The target is a stress-response A/B barrel domain-containing protein from Burkholderiales.

Target sequence: MYYHVILMRFAPAVTAQQAEHALHALGQLRTQIPQILSYSYGPNDPANPHQRGFGHGFVMGFAGRAERDAYQQHPAHLDFIGTCLEPLLEDAAVFDFDDLGGRA

Starting minibinder sequence: MDELEEELAAFLEDVLENLDKYTIDDALIFARRIFAAAVERARKRGDSPASLARQLARQRRIFLNFIRRYGRRVEERKRRAAQ

Backbone model:
Amino acid sequence: MYYHVILMRFAPAVTAQQAEHALHALGQLRTQIPQILSYSYGPNDPANPHQRGFGHGFVMGFAGRAERDAYQQHPAHLDFIGTCLEPLLEDAAVFDFDDLGGRA
Amino acid sequence: MDELEEELAAFLEDVLENLDKYTIDDALIFARRIFAAAVERARKRGDSPASLARQLARQRRIFLNFIRRYGRRVEERKRRAAQ
């Protein structure tokens, strides 16, 4: 499995409801992008003192790096970035990895 | 063309020329950091809200134009690989 993890800081005017609606809509891309094998998202636990302002995140799973690349380059994903995500997002941290634990 | 717009355009051209080095997330994150830098610069210079809004609109247009070019460049690469 290849995991695509993004931690997000939404712009100050964006409410938690707006952020979560956008992340829900991101997950709906699975209807068009079969390479997406799993998707989980939510707000950062408010008890976590080390958030660095990243109030939300997601974990998306793929069979491998090539499938993650196909998602990244898919027209539906590009349209989503330009119309839905870019206007809301202030900053993000990306952590993509090939799962070494699944090999055991 | 102002310095931040030049920095944004230069990075986005590098992405278009090096599709194997970057993902679309690299472009999005870089663009958002340029937008944040424009806000901080406007605060330091005392730019009016209307002036800042115009600056951000130009930067956003650069990014959205890049999105269309990126999609075309990726599609072209896929067609050549299919031959």

All structures and binding outcomes described here are computational predictions, and none has been measured.

The first trial makes the substitution I29S in the binder's second helix, and the predicted effect is strongly negative. In the starting design, which serves as the parent until a variant outranks it, Ile29 rests against Ala92 in a strand of the target. The serine variant cannot be placed reliably on the target, so its contacts are unknown. Serine is small and polar, and probably cannot supply the nonpolar surface that isoleucine offers the alanine.

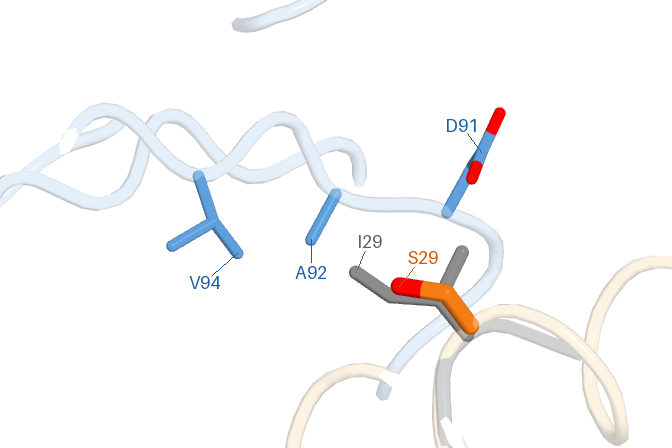
I29S laid onto the parent's pose, with the old side chain in gray, the new one in orange and target residues Asp91, Ala92 and Val94 in blue. Here and below, any dashes link polar atoms that lie close in one sampled model; the text follows the consensus of the predictions, so the two can differ.

The second trial, I29W, puts tryptophan at the same position and also has a large negative predicted effect. No dependable binding arrangement emerges to show what becomes of the contact with the target's Ala92. Since tryptophan has ample nonpolar surface, hydrophobicity alone seems insufficient. Together, the two variants suggest that size and shape matter here, with isoleucine fitting against the strand better than either a short polar group or a broad ring.

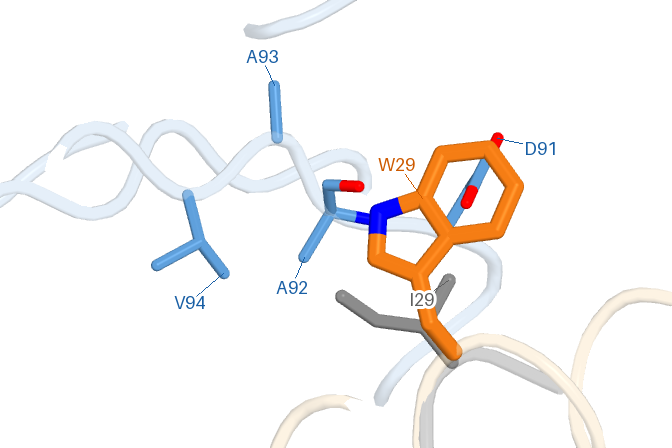
I29W superimposed on the parent's pose, beside target residues Asp91, Ala92, Ala93 and Val94.

With L28A, one position earlier in the second helix, the predicted effect is again sharply negative. The parent's Leu28 nestles among target residues Ile81, Leu85, Glu86 and Leu89, a largely hydrophobic patch where a helix runs into a loop. The variant's position on the target is uncertain, but alanine's methyl group is unlikely to reach across this patch and would presumably leave a gap in the interface.

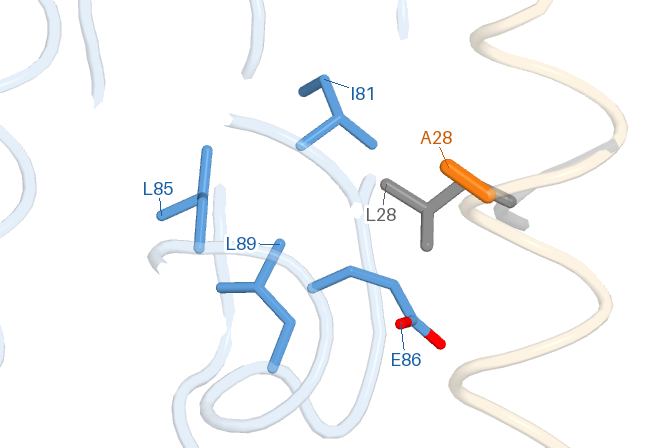
L28A with target residues Ile81, Leu85, Glu86 and Leu89.

Next, I24M alters the beginning of the second helix, with a strongly negative effect on predicted binding. Ile24 lies against Gln72, Leu78 and Ile81 on the target's helical surface, whereas the methionine variant yields no trustworthy model of the complex. The two side chains are both hydrophobic and similar in volume, which points to shape: compact, branched isoleucine may fill this site in a way that a longer, more flexible chain does not.

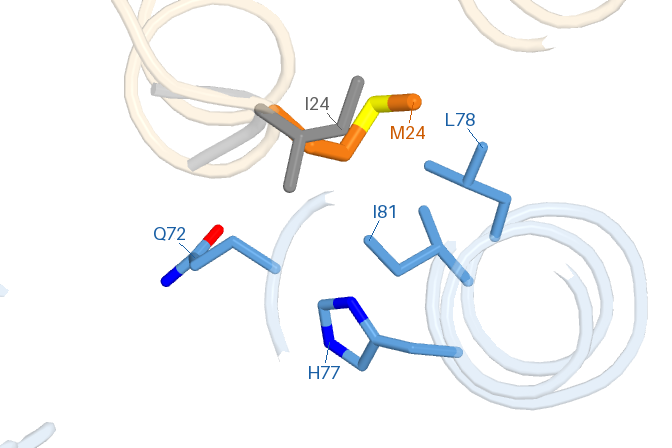
I24M overlaid on the parent's pose, near target residues Gln72, His77, Leu78 and Ile81.

The fifth trial moves to the third helix with Y70H, and its predicted effect is large and negative. In the parent, Tyr70 leans on the target's Gln73 and Leu78. Histidine keeps an aromatic ring, but a smaller and more polar one that may cover the leucine less well. This remains an inference, because the variant settles into no convincing bound position.

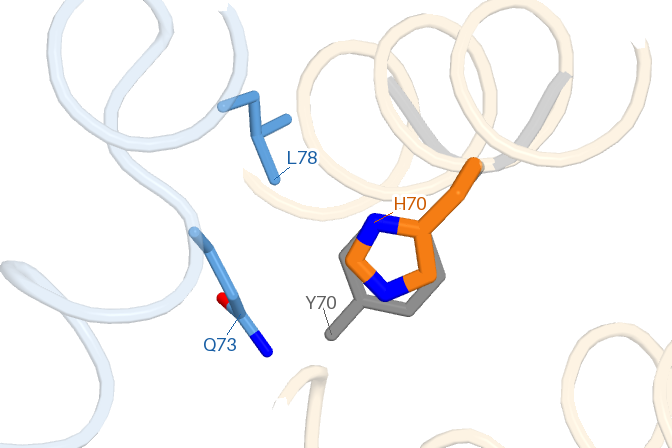
Y70H placed on the parent's pose, with target residues Gln73 and Leu78.

For R32L, in the second helix, the predicted effect is heavily negative. Arg32 forms a salt bridge with the target's Glu86, donates hydrogen bonds to the backbone of Glu86 and Leu89, and lies along Leu89 and Glu90. The variant has no reliable contacts to compare. Leucine's side chain can neither pair with a charge nor donate a hydrogen bond, so the substitution probably removes a polar anchor on which this parent depends.

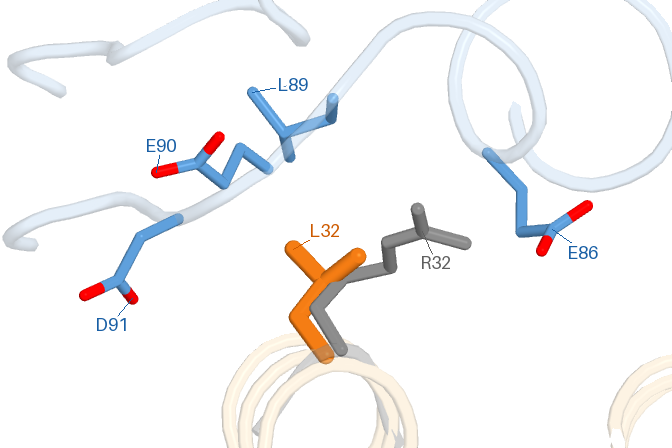
R32L laid onto the parent's pose, beside target residues Glu86, Leu89, Glu90 and Asp91.

The seventh trial, I67L in the third helix, has a strongly positive predicted effect. Ile67 only grazes the target's Leu78 and Ile81, while Leu67 sits properly against Ile81. The two residues are isomers, and moving the branch one carbon farther from the backbone plausibly brings nonpolar surface within better reach of the target. Leucine is also generally more at home in a helix. The substitution is carried forward, and this variant becomes the parent.

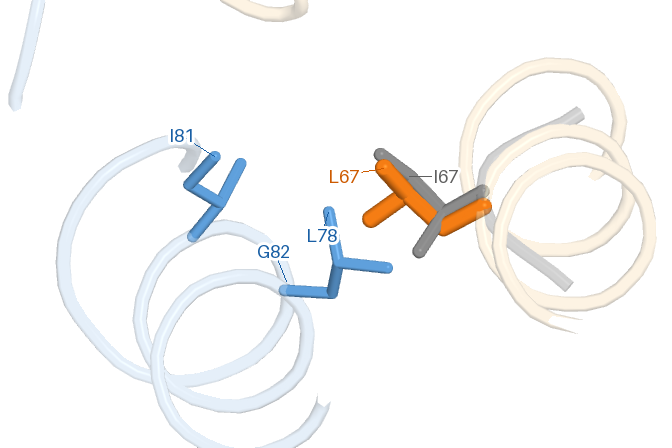
I67L with target residues Leu78, Ile81 and Gly82.

When L67V is made in the new parent, the predicted effect is strongly negative. Leucine's contact with the target's Ile81 gives way to a complex too uncertain to interpret. Valine is shorter than leucine and, like isoleucine, branches next to the backbone. All three residues therefore fit the inference that this position favors leucine's reach, its helical preference or both.

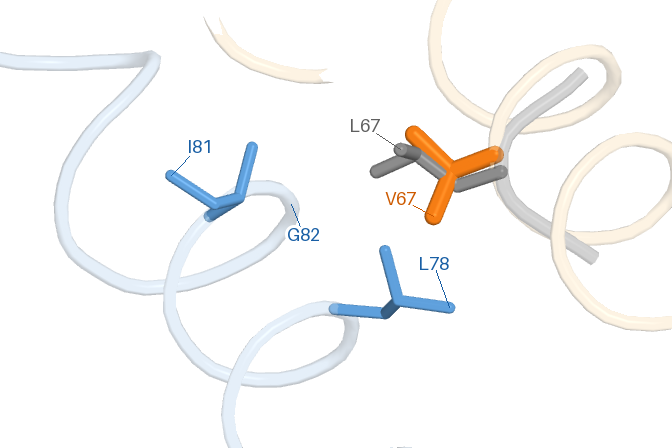
L67V with target residues Leu78, Ile81 and Gly82.

The ninth trial repeats R32L, now alongside Leu67, and the predicted effect is once more large and negative. In this parent, Arg32 still pairs with the target's Glu86, and it both touches Glu86 and Leu89 and hydrogen-bonds to their backbone. Without it, the binder again lacks a credible placement. Better packing from the third helix apparently cannot make up for losing these polar interactions.

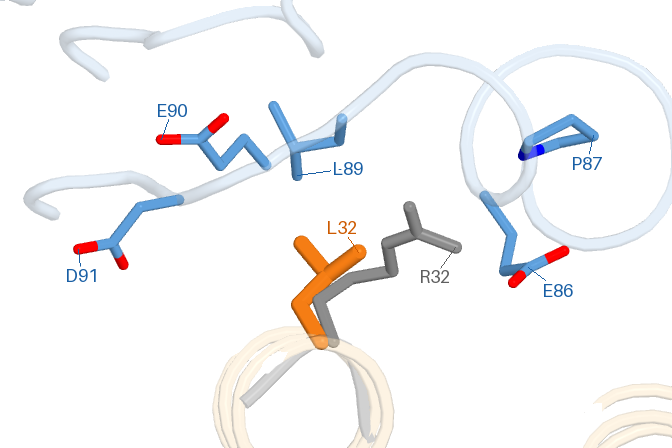
R32L superimposed on the parent's pose, with target residues Glu86, Pro87, Leu89, Glu90 and Asp91.

A large negative predicted effect follows L28W in the second helix. The parent's Leu28 occupies the patch formed by target residues Ile81, Leu85, Glu86 and Leu89, and no reliable structure shows how tryptophan would sit there. Its rigid double ring may be too bulky to let the surrounding surfaces meet. Given the earlier result with alanine, the site appears to prefer a hydrophobic side chain of intermediate size.

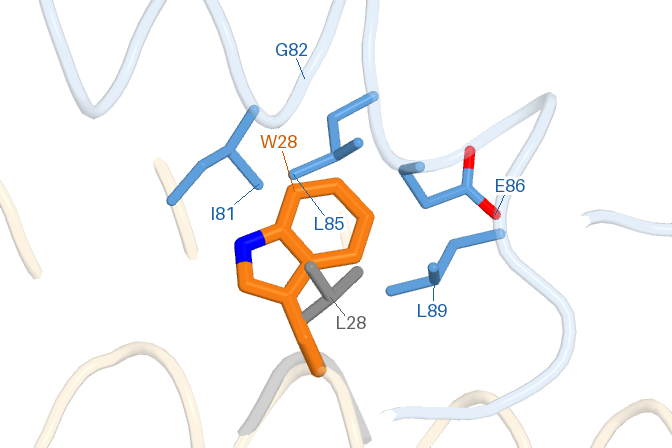
L28W overlaid on the parent's pose, among target residues Ile81, Gly82, Leu85, Glu86 and Leu89.

The eleventh trial returns to the third helix with Y70R, for which the predicted effect is sharply negative. Tyrosine's contacts with the target's Gln73 and Leu78 have no clear counterpart in the variant, whose binding mode is unresolved. Arginine is long enough to reach, but it brings flexibility and a positive charge next to a leucine. Both this result and that for histidine are consistent with a preference for a large, uncharged aromatic side chain.

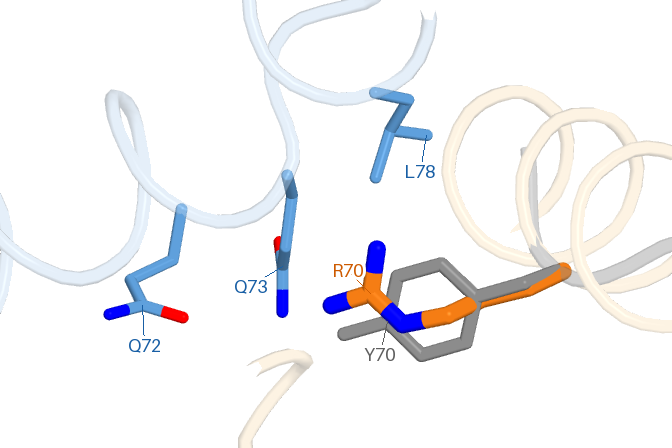
Y70R placed on the parent's pose, near target residues Gln72, Gln73 and Leu78.

Enlarging an aromatic residue of the third helix through F63W has a strongly negative predicted effect. Phe63 presses against the target's Ile81 and Glu86, both of which the binder's Leu28 also touches. Space in this shared region may be too limited for tryptophan, although the variant's complex is too poorly defined to show a particular clash.

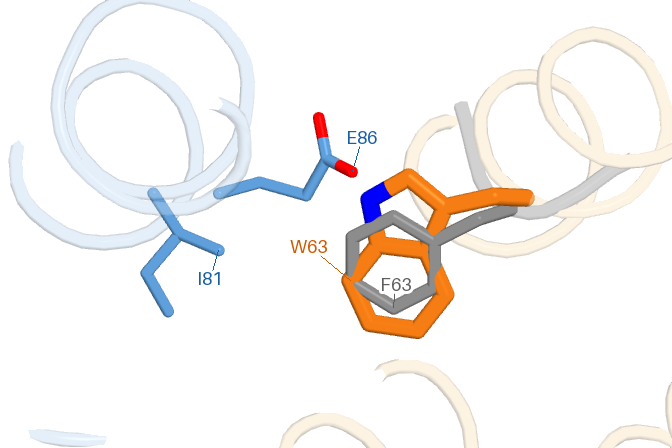
F63W laid onto the parent's pose, with target residues Ile81 and Glu86.

The thirteenth trial introduces F35R in the second helix, and the predicted effect is positive. Phe35 makes only glancing contact with the target's Glu86, and Arg35 forms no persistent contact with the target at all. Elsewhere, the binder's Arg60 loses its packing against Glu86. The contacts thus do not explain the gain, though a positive charge may suit the neighborhood of a glutamate better than a little-used hydrophobic ring. The variant becomes the parent, carrying I67L+F35R.

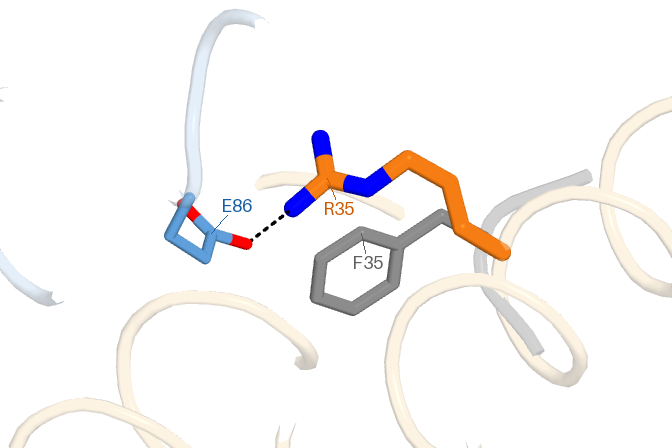
F35R with target residue Glu86.

For I24N, in the second helix, the predicted effect is large and negative. The parent's Ile24 fits against target residues Gln72, Leu78 and Ile81, and its backbone hydrogen-bonds to Gln72. Asn24 merely brushes Gln72 and Leu78, and the binder's Tyr70 also loses its contact with the target's Gln73. A polar amide seems poorly matched to this partly hydrophobic surface. Read together with the methionine variant, the result suggests that both the nonpolar character and the shape of isoleucine matter.

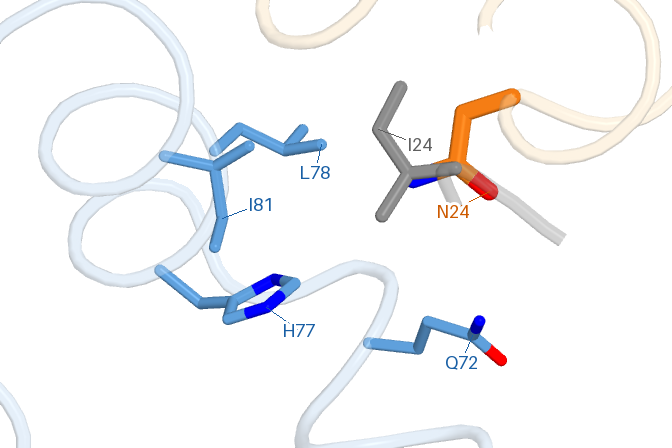
I24N with target residues Gln72, His77, Leu78 and Ile81.

At the neighboring position, D25S has a negative predicted effect. Asp25 hydrogen-bonds to the target's Gln72, and Ser25 keeps such a bond while also engaging Gln72 through its backbone. These contacts do not account for the decline. Aspartate's charge may help stabilize the beginning of the second helix, where acidic residues are often favorable, but in any case added hydrogen bonding does not guarantee a better design. The parent keeps Asp25.

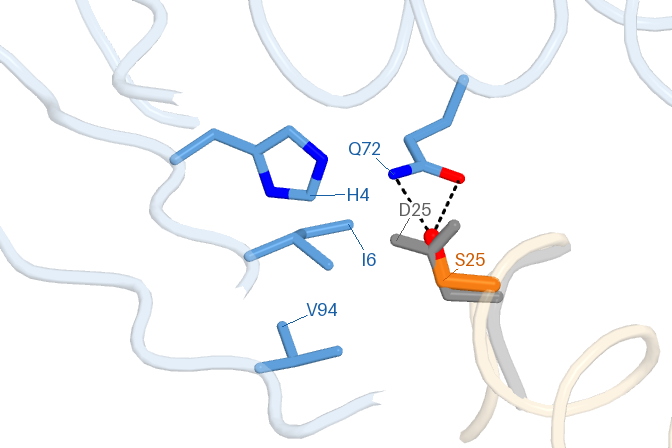
D25S with target residues His4, Ile6, Gln72 and Val94.

The sixteenth trial makes R32L in the parent carrying I67L+F35R, and here the predicted effect is positive. Arg32's salt bridge to the target's Glu86 and its hydrogen bonds to the backbone of Glu86 and Leu89 disappear, and Leu32 instead lies against Leu89, Glu90 and Asp91. The binder's Arg35 now supplies those same polar interactions. Other contacts along the second helix shift as well. Leu28 loses touch with the target's Leu85 and Leu89, and Ile29 with Ala92, while Asp25 meets the target's Val94 and comes close to the like charge of Asp96.

This parent differs from that of the ninth trial only by F35R, so the reversal depends on position 35. The likely explanation is that Arg35, about one helical turn away, takes over the anchoring role and frees position 32 for nonpolar packing. The substitution is kept.

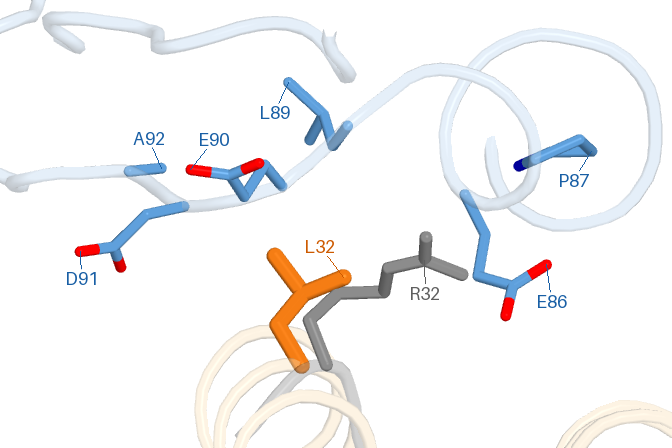
R32L with target residues Glu86, Pro87, Leu89, Glu90, Asp91 and Ala92.

The best design overall is R32L+F35R+I67L, which ranks far above the starting design in predicted binding and has a confidently modelled interface.

Final sequence: MDELEEELAAFLEDVLENLDKYTIDDALIFALRIRAAAVERARKRGDSPASLARQLARQRRIFLNFLRRYGRRVEERKRRAAQ

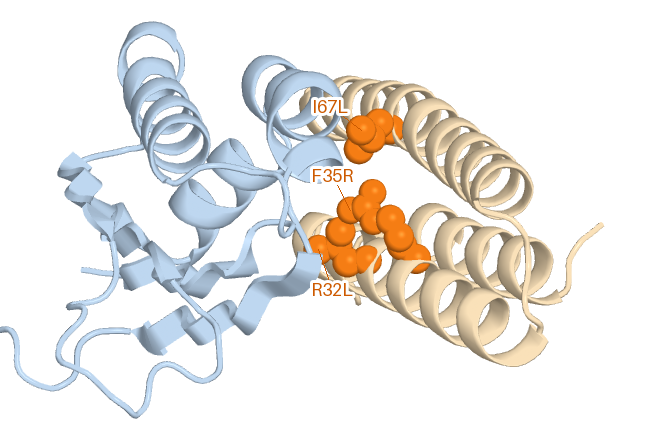
The whole final complex, with the target in pale blue, the binder in pale orange and the side chains that differ from the start as orange spheres.

Against this target, the predictions favor closely fitted hydrophobic side chains around its Leu78 and Ile81. On the binder, that means branched Ile24, medium-sized Leu28 and the aromatic rings of Phe63 and Tyr70. Leucine is preferred to isoleucine or valine at position 67, although it is not among the steady contacts of the final complex. The binder's Leu64 and Val74 extend the interface to the target's Gly82 and Gln73, but neither is varied in these trials.

The predictions also favor an arginine that pairs with the target's Glu86 and hydrogen-bonds to the backbone of Glu86 and Leu89. Binder position 32 or 35 can provide it, and the best arrangement has Arg35 with Leu32. The binder's Arg60, also untested, pairs with Glu86 too, while aspartate is preferred to serine at position 25, facing the target's Gln72. The changes predicted to weaken binding most, and so to be avoided, are tryptophan at binder positions 28, 29 or 63, small residues at 28 or 29, methionine or asparagine at 24, valine at 67, histidine or arginine at 70, and removal of Arg32 when no other arginine is placed to take over its role.